Redesigning a minibinder against region 4 of Sigma-70 from Halodesulfovibrio

The most distinctive residue of this site is a tryptophan near the end of the target, a broad aromatic side chain on a helix. Around it lie greasy leucine and isoleucine side chains and several arginines and lysines, so the surface offers both hydrophobic patches and positive charge. A second patch, built around a phenylalanine and a loop tyrosine, lies further along. The target is region 4 of Sigma-70, the part of this bacterial transcription factor that recognizes the promoter −35 element.

Target sequence: MQPEKAYLPATAQGIADVIGFEKTMALVRGKRQSKCRSLYVPAPDRMKPSHWLVQTIGEESARDLATEYAGEPLTIPKCSSVTKLERNRQIIQMREQGMTHQDVARAMDMSVSSVKTVYYRWLKAQR

The binder is a 65-residue minibinder with three helices. Mutations were tried on the best design so far, called the baseline here.

Starting binder sequence: GLSAEQFDRAMSAAQEFVFERGINVPELSDEELVESEREFKEANPDVVSPEEARAATRFMAEQLA

A model of the two together, with the target as the first chain:
């Protein structure tokens, strides 16, 4: 089982083919803390402005998804590889703002060792 | 070196690039990473400098390994 080796799950790739990478990531971020990652996609002509999709990615993109997926549950995947990259980018920002490894570890609920590894890989990448 | 803001902007562009091209970064050889970096820079000449492209590509490879 190696699902994290792919940078996007197949389901996320399908969504992004319809609405683009950035809006797909908006859906992923919007469901990050949700226990239920499935949502019902109404038909395009029944897509209301108050629907979570419209609020998250705009009416045009929500209708594009509805054209492709209406009538089926749509699961928004976790996208672990991309989420890991976003977490690690945040670690870099905090360190560069002057936070210590310990401060960042506490703020991100990570080990100090993990924070150091992320930061040293970034320093290596700049060489 | 790069500022954190320059790096983050480059990373956003790099993640979009690998996504659009279907590039599975963890499976690339060192040679394939160099070629991917070159293609990324060529696709985004007004957005990223060569230094930014290198840093984003190397970070992605290191963090996903």
């Amino acid at each position: 089982m190696q699902p994290e080796k792919a940078y996007l799950p197949a389901t996320a790739q399908g969504i992004a083919d319809v609405i683009g990478f950035e809006k797909t990531m908006a859906l992923v971020r919007g469901k990050r803390q949700s226990k239920c990652r499935s949502l019902y996609v109404p038909a395009p002509d029944r897509m209301k402005p108050s629907h979570w999709l419209v609020q998250t990615i705009g009416e045009e993109s929500a209708r594009d998804l509805a054209t492709e997926y209406a009538g089926e549950p749509l699961t928004i995947p976790k996208c672990s590889s991309v989420t890991k990259l976003e977490r690690n980018r945040q670690i870099i920002q905090m360190r560069e703002q002057g936070m210590t490894h310990q401060d960042v570890a506490r703020a991100m609920d990570m080990s100090v060792s993990s924070v150091k590894t992320v930061y040293y890989r970034w320093l290596k990448a700049q060489r | 070196g790069l500022s954190a803001e320059q790096f983050d902007r480059a990373m956003s562009a790099a993640q979009e690039f690998v996504f659009e091209r279907g590039i599975n970064v963890p499976e690339l050889s060192d040679e394939e990473l160099v070629e991917s970096e070159r293609e990324f820079k060529e696709a985004n000449p007004d957005v990223v400098s060569p230094e930014e492209a290198r840093a984003a590509t190397r970070f992605m490879a290191e963090q996903l390994a």

Every pose and every outcome below is a structure model's prediction, and none has been tested at the bench. For the starting design, the model did not settle on a reliable placement against the target, so its contacts cannot be read.

The first variant was D8F, which swaps an acid for a large aromatic on the binder's helix 1. It is predicted to be deleterious, and the starting design stayed the baseline. Neither version was placed reliably, so there are no contacts to explain the drop. Phenylalanine gives up a negative charge in exchange for greasy surface, but the model does not show what either would have met.

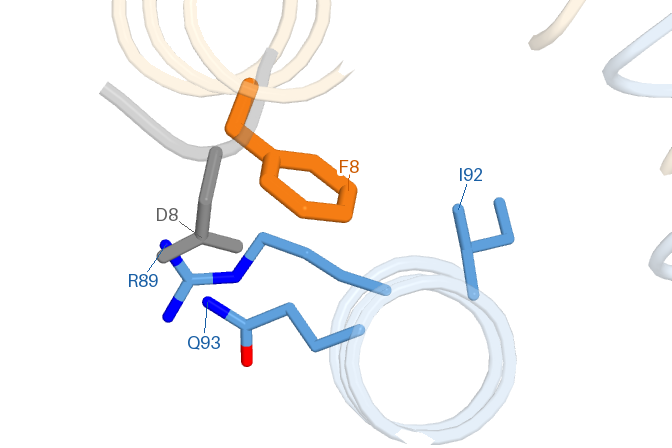
Close-up of D8F, with the old side chain gray, the new one orange and the target's Arg89, Ile92 and Gln93 blue. The close-ups each come from a single predicted structure, whose polar contacts are dashed; some don't hold up in repeat predictions, and the text doesn't count them.

The next variant, I23A + R58S, trimmed a loop isoleucine and replaced an arginine on helix 3 with a small polar residue. The calculation disfavored it, and the baseline did not change. Both mutations remove bulk, and R58S also removes a positive charge. With no dependable pose before or after, the loss cannot be assigned to either one.

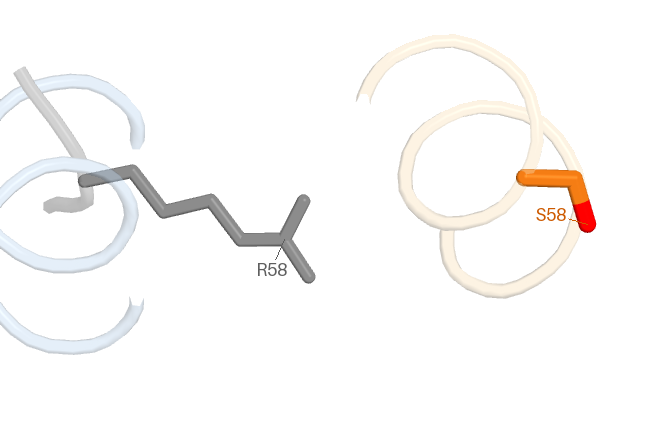
Close-up of R58S, with the old binder laid onto the new pose and no target residue close enough to be drawn.

Four mutations came together in L2K + F7M + I23F + P26G: a charge for a leucine in the first loop, methionine for phenylalanine on helix 1, and two changes in the loop after that helix. Predicted binding was reduced, and the variant was dropped. Again there was no trustworthy pose on either side of the change, so the contacts are silent on the cause.

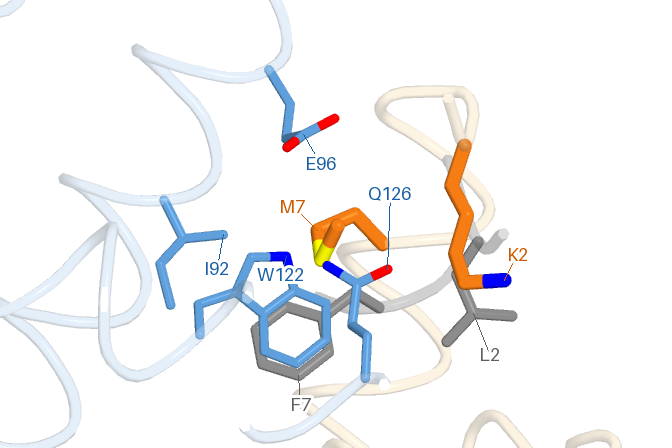
Close-up of F7M and L2K, with the target's Ile92, Glu96, Trp122 and Gln126.

E20R + F59Y reversed a charge near the end of helix 1 and added a hydroxyl to an aromatic on helix 3. The pair is predicted to be beneficial, and it became the new baseline. The model now gave a readable pose. The binder's Tyr59 lay against the target's Leu85, Ile92 and Trp122, and its side chain hydrogen-bonded to the backbone of Leu85 and Arg89. The binder's Arg20 made only slight contact with the target, near Phe21. Tyrosine can pack and hydrogen-bond at once, which probably suits this mixed surface, but the two mutations were never separated.

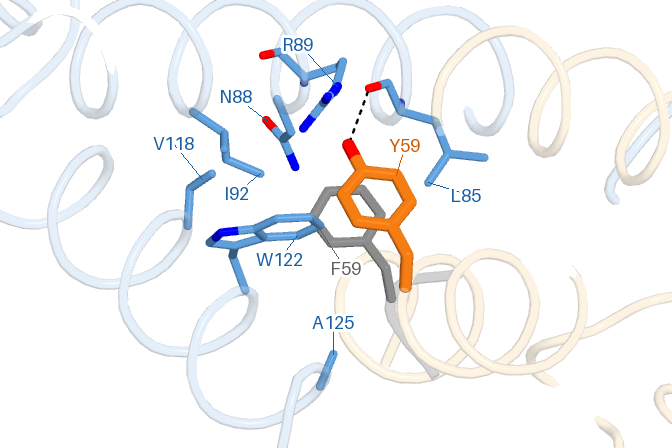
Close-up of F59Y, with the target's Leu85, Arg89, Ile92 and Trp122 among the residues drawn.

D8N + E16Q + F19K + E62M removed three acids and put a lysine in place of a phenylalanine. It is predicted to be strongly damaging, and the baseline stood. In that baseline, the binder's Asp8 formed a salt bridge with the target's Arg89 and a hydrogen bond to Gln93, while Glu62 paired with the target's Lys124. Phe19 was packed among Leu8, Ala12, Gln13, Ala16 and Phe21 of the target, and Glu16 also met Phe21. The variant had no dependable pose. Losing negative charge opposite a positive surface is a likely factor, though the four changes cannot be told apart.

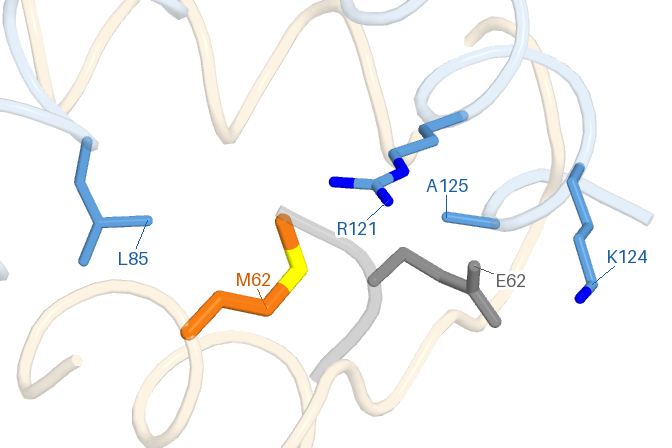
Close-up of E62M, the variant laid onto the earlier design's pose, with the target's Leu85, Arg121, Lys124 and Ala125.

D8G + R58M was tried next. Predicted binding was greatly reduced, so neither mutation was kept. Glycine has no side chain with which to replace Asp8's salt bridge to the target's Arg89. Arg58 had packed on the target's Ala125 and Arg127 and hydrogen-bonded to their backbone, and methionine cannot replace those bonds. Either loss could matter, and the variant does not show which weighed more.

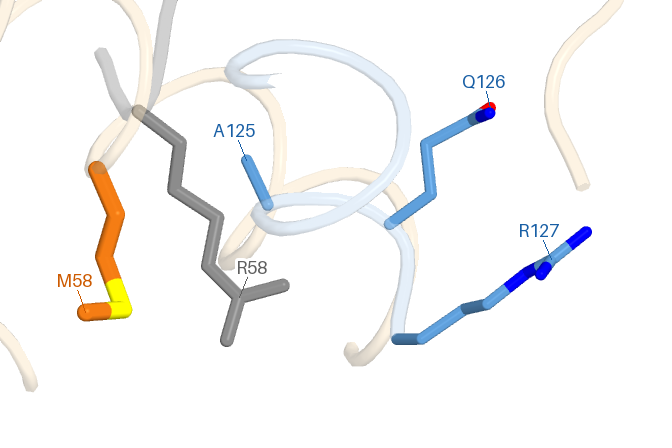
Close-up of R58M, with the target's Ala125, Gln126 and Arg127.

Q15E, a single mutation on helix 1, exchanged a neutral side chain for an acid of similar size. The calculation strongly disfavored it, and glutamine stayed. Gln15 had rested against the target's Phe21, and the glutamate version had no reliable pose. That one contact does not explain so large a fall. It may be that the new charge had no partner in this arrangement.

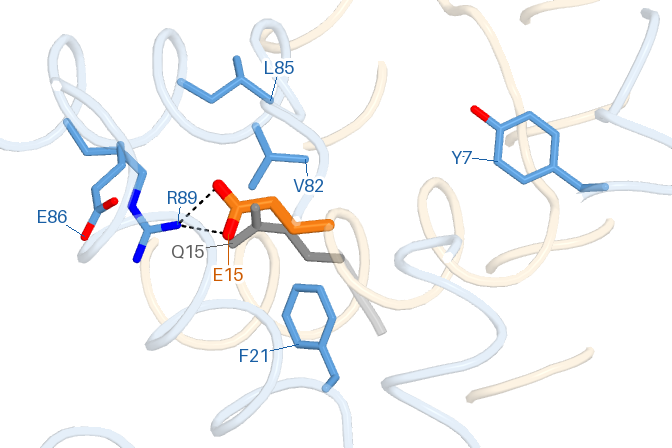
Close-up of Q15E, with the target's Tyr7, Phe21, Leu85 and Arg89 among the residues drawn.

Q63E made the same exchange on helix 3. This variant is predicted to strengthen binding, and it replaced the baseline. Residue 63 kept its backbone hydrogen bond to the target's Lys84, its packing on Leu85 and its hydrogen bond to Asn88. The glutamine side chain's bond to the backbone of Val118 gave way to a salt bridge between Glu63 and the target's Arg121. An acid facing an arginine is a plausible reason for the gain, although some contacts elsewhere also shifted.

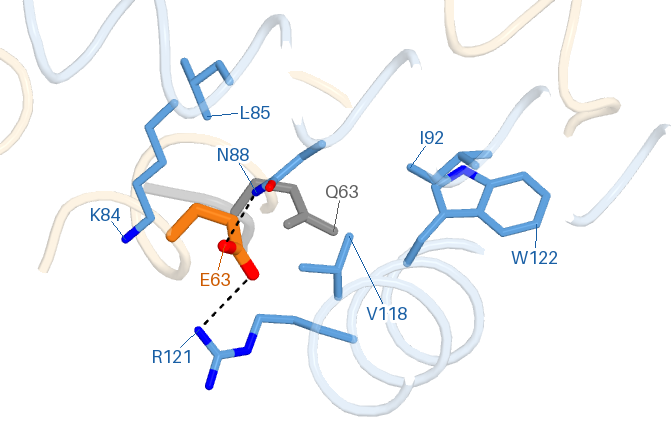
Close-up of Q63E, with the target's Lys84, Leu85, Asn88 and Arg121 among the residues drawn.

D8F + Q15E + F19N + T57L brought back two mutations already tried alone and added two more. Together they are predicted to be highly beneficial, and the variant became the baseline. The pose moved. Phe8 gave up Asp8's salt bridge with the target's Arg89 and packed on Arg89, Ile92 and Trp122. Glu15 now met Tyr7, Phe21 and Met25 of the target, with a hydrogen bond to Tyr7 and a salt bridge with Arg29. Asn19 touched Tyr7, Leu8 and Phe21, and its side chain hydrogen-bonded to Gln13 and the backbone of Leu8. Residue 57 had no steady target contact before or after. The acid at position 15 now had a positive partner, which may help explain the gain, but the credit belongs to the group.

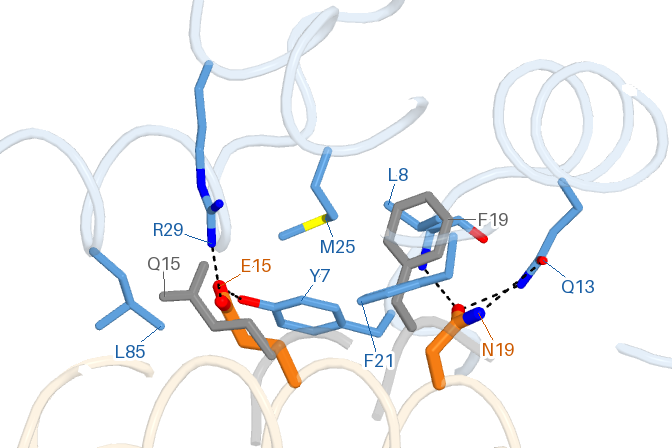
Close-up of Q15E and F19N, with the target's Tyr7, Leu8, Gln13, Phe21 and Arg29 among the residues drawn.

F8D + Y59L restored the original acid on helix 1 and took the aromatic ring from helix 3. Predicted binding fell sharply, and the baseline held. The variant lost the packing of Phe8 on the target's Arg89, Ile92 and Trp122. It also lost Tyr59's contacts with Leu85, Trp122 and Ala125 and its hydrogen bond to Asn88. Leucine can pack but cannot make that bond, which may be part of the cost, but the pair leaves the blame shared.

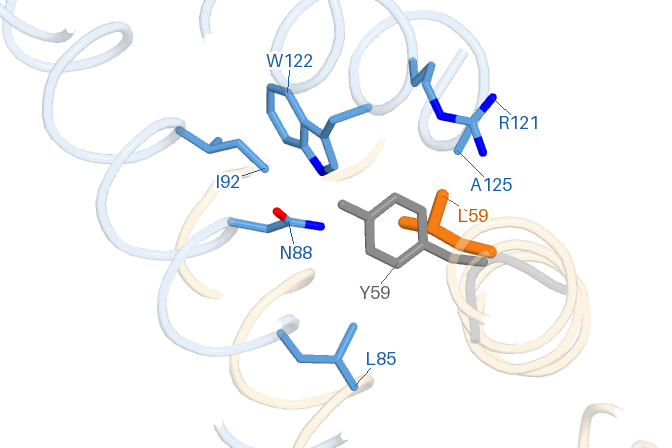
Close-up of Y59L, the variant laid onto the earlier design's pose, with the target's Leu85, Asn88, Trp122 and Ala125 among the residues drawn.

E15L tested one position alone, replacing the acid with a greasy side chain. It is predicted to be severely deleterious, so glutamate remained. This time the pose was readable: Leu15 packed on the target's Tyr7, Phe21, Val82 and Leu85. What it lacked was Glu15's hydrogen bond to Tyr7 and salt bridge with Arg29. The added greasy contact apparently did not make up for the lost polar ones.

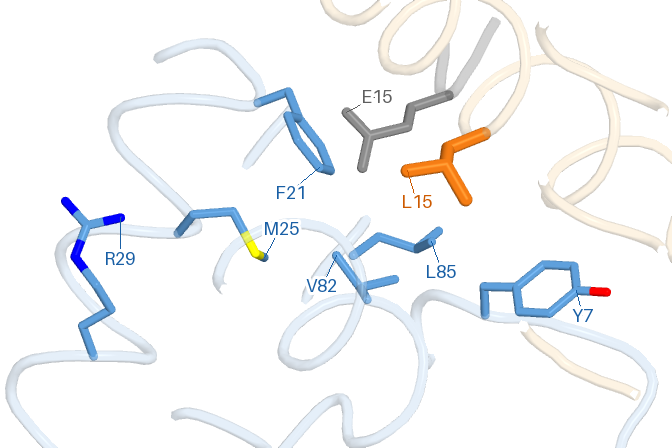
Close-up of E15L, with the target's Tyr7, Phe21, Arg29, Val82 and Leu85 among the residues drawn.

L2S + F8Y + E15F + Y59N changed four contacting positions at once. It was heavily disfavored by the calculation and not carried forward. The baseline's Leu2 had hydrogen-bonded through its backbone to the target's Gln126, and Phe8, Glu15 and Tyr59 held the contacts already described. None could be traced in the variant. E15F again removed the charge that had faced Arg29, a probable contributor, but the other three changes are entangled with it.

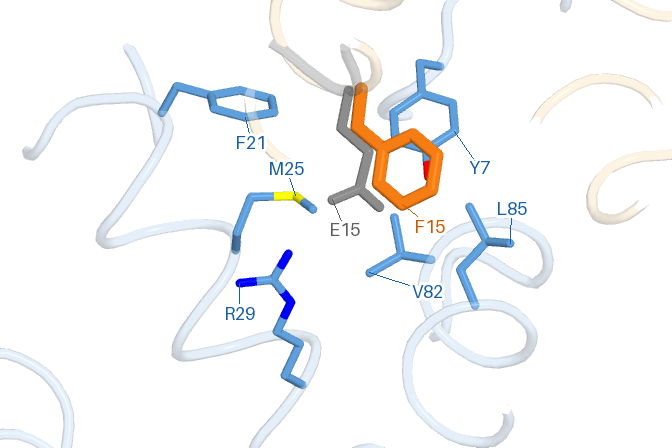
Close-up of E15F, the variant laid onto the earlier design's pose, with the target's Tyr7, Phe21, Met25 and Arg29 among the residues drawn.

G1D added an acid at the very start of the chain. Predicted binding was essentially unchanged, and the baseline was kept as it was. Gly1 had only brushed the target's Gln126 and Arg127, whereas Asp1 packed on both. Elsewhere, the binder's Glu27 gained a salt bridge with the target's Lys5, while Tyr59 lost its packing on Leu85 and Met60 its packing on Tyr7. These gains and losses may roughly cancel.

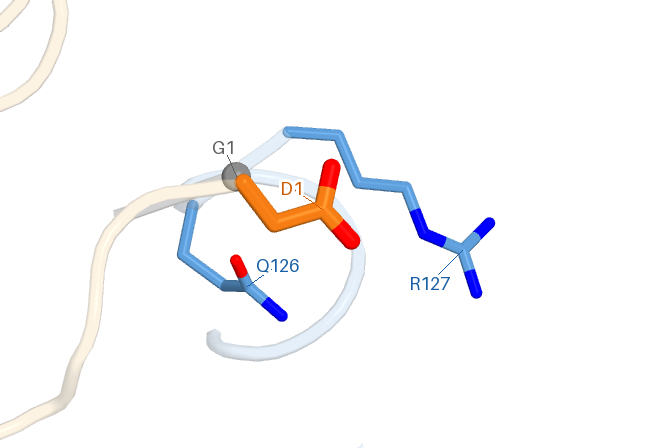
Close-up of G1D, with the target's Gln126 and Arg127.

L2N + A4P + V18S + M60V altered the first loop, helix 1 and helix 3. It is predicted to weaken binding greatly, and the baseline survived. Ala4 had packed on the target's Trp122, while Val18 and Met60 had both packed on Tyr7. V18S trades a greasy side chain for a polar one, and proline tends to disturb helices. Either could have hurt, and the lost pose does not say which did.

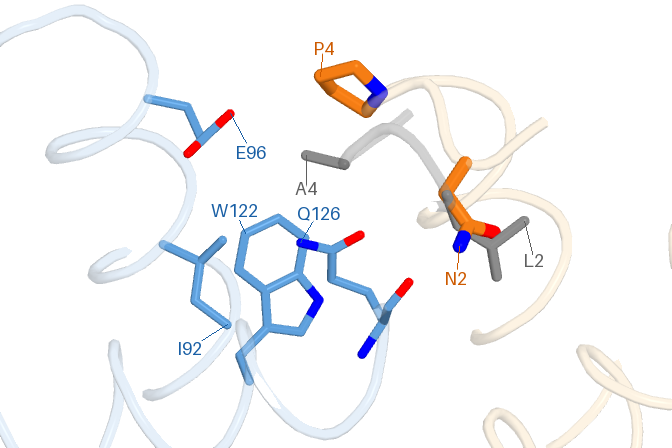
Close-up of A4P and L2N, the variant laid onto the earlier design's pose, with the target's Ile92, Glu96, Trp122 and Gln126.

S12I + E15W enlarged two side chains on helix 1. The calculation judged it very damaging, and it was discarded. Ser12 had only grazed the target's Phe21 and Arg29, so little was lost there directly. Tryptophan, though aromatic, has no negative charge to pair with Arg29. That fits the result, although the isoleucine may also have contributed.

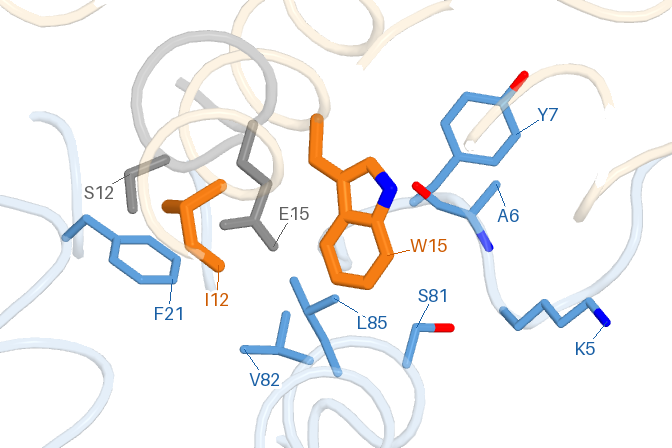
Close-up of E15W and S12I, with the target's Tyr7, Phe21, Val82 and Leu85 among the residues drawn.

E63Q undid the earlier acid on helix 3, this time as a single change in the newer baseline. Predicted binding dropped steeply, and glutamate was retained. Gln63 kept the backbone hydrogen bond to the target's Lys84 and the bond to Asn88, and regained one to the backbone of Val118. It lost the salt bridge with Arg121. The charge pair is the likeliest reason, though contacts made by Leu2, Phe8 and Met11 were lost too.

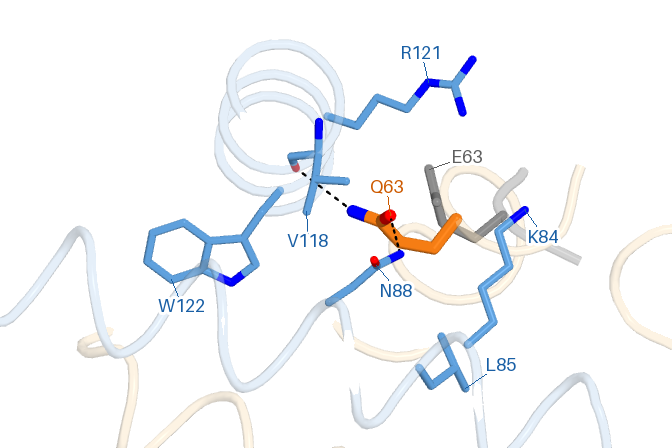
Close-up of E63Q, with the target's Lys84, Asn88, Val118 and Arg121 among the residues drawn.

F8D + E15L + E16R + N19F restored two original residues and changed two others. It is predicted to be strongly deleterious, and the baseline was unchanged. The pose shifted. Asp8 regained its salt bridge with the target's Arg89, and Arg16 formed one with Glu22, where Glu16 had sat near a like charge. Phe19 packed on Leu8 and Phe21 but lost Asn19's hydrogen bonds, and Leu15 touched only Leu85. New charge pairs evidently did not rescue the whole, and no single mutation can be blamed.

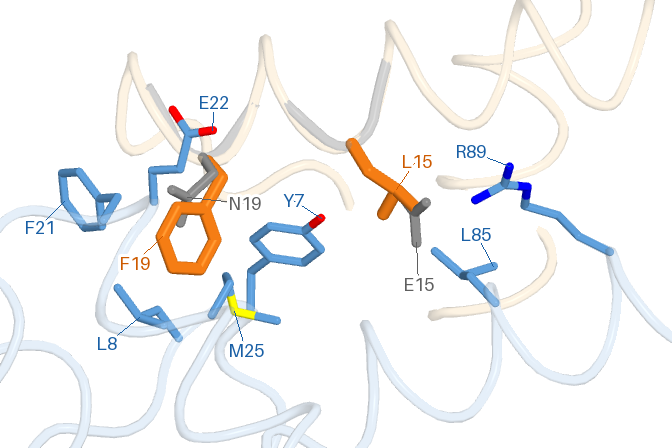
Close-up of N19F and E15L, the old binder laid onto the new pose, with the target's Tyr7, Leu8, Phe21 and Glu22 among the residues drawn.

E15R + M60Q + E62M + L64V reversed the charge on helix 1 and changed three residues on helix 3. Predicted binding was much reduced, and the variant was rejected. Arginine at position 15 would put positive charge near the target's Arg29, a likely source of repulsion. Met60 had packed on Tyr7, and Leu64 on Ser81 and Leu85, so those changes may also have mattered. Glu62 had made only passing contact with Arg121.

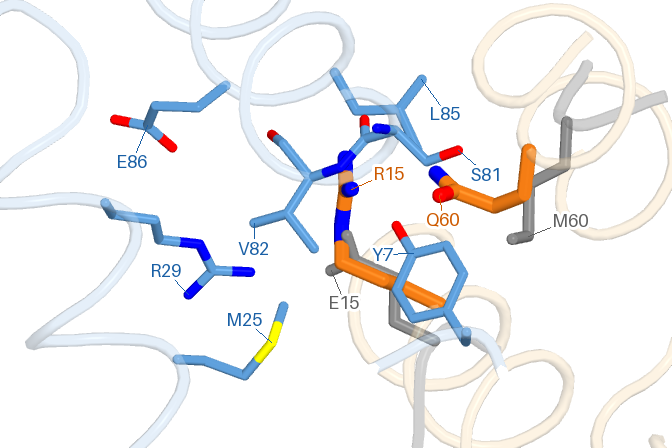
Close-up of E15R and M60Q, the variant laid onto the earlier design's pose, with the target's Tyr7, Arg29, Ser81 and Leu85 among the residues drawn.

The best design overall is therefore the baseline that carries D8F, Q15E, F19N, E20R, T57L, F59Y and Q63E. It is predicted to be far better than the starting design, and its modelled pose is a confident one.

Final binder sequence: GLSAEQFFRAMSAAEEFVNRRGINVPELSDEELVESEREFKEANPDVVSPEEARAALRYMAEELA

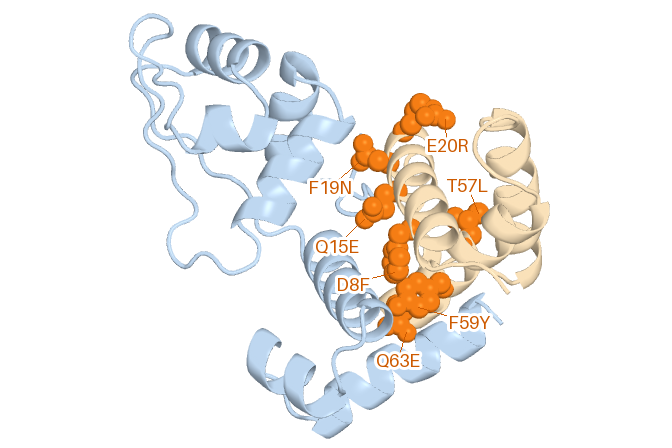
The whole final complex, with the target pale blue, the binder pale orange and the side chains that differ from the start shown as orange spheres.

What the predictions favor for this target is a binder that combines greasy packing with well-placed acids. The clearest lesson is at position 63, where glutamate was favored over glutamine in both single-mutation comparisons, probably because it pairs with the target's Arg121. At position 15, glutamate suits the final pose, where it reaches Tyr7 and Arg29. Leucine alone was strongly disfavored there, and variants carrying phenylalanine, tryptophan or arginine also failed. Yet the same glutamate was damaging in the earlier pose, so an acid helps only when its surroundings bring it to a partner.

The other lessons are less certain because the mutations came in groups. Near Trp122, the predictions favor an aromatic at position 8 and a tyrosine at position 59, which packs and hydrogen-bonds. Asp8 did have a useful salt bridge in the earlier pose, and D8F alone did not help the starting design. At position 19, asparagine fits beside Leu8 and Gln13, while variants with lysine or phenylalanine there fared badly in their respective baselines. Greasy residues at positions 2, 4, 18, 60 and 64 support the final interface and are best left alone until tested singly. Position 1 appears tolerant. The main things to avoid are stripping the acids that face Arg29 and Arg121, trading those charges for greasy bulk, and changing several contacting residues at once.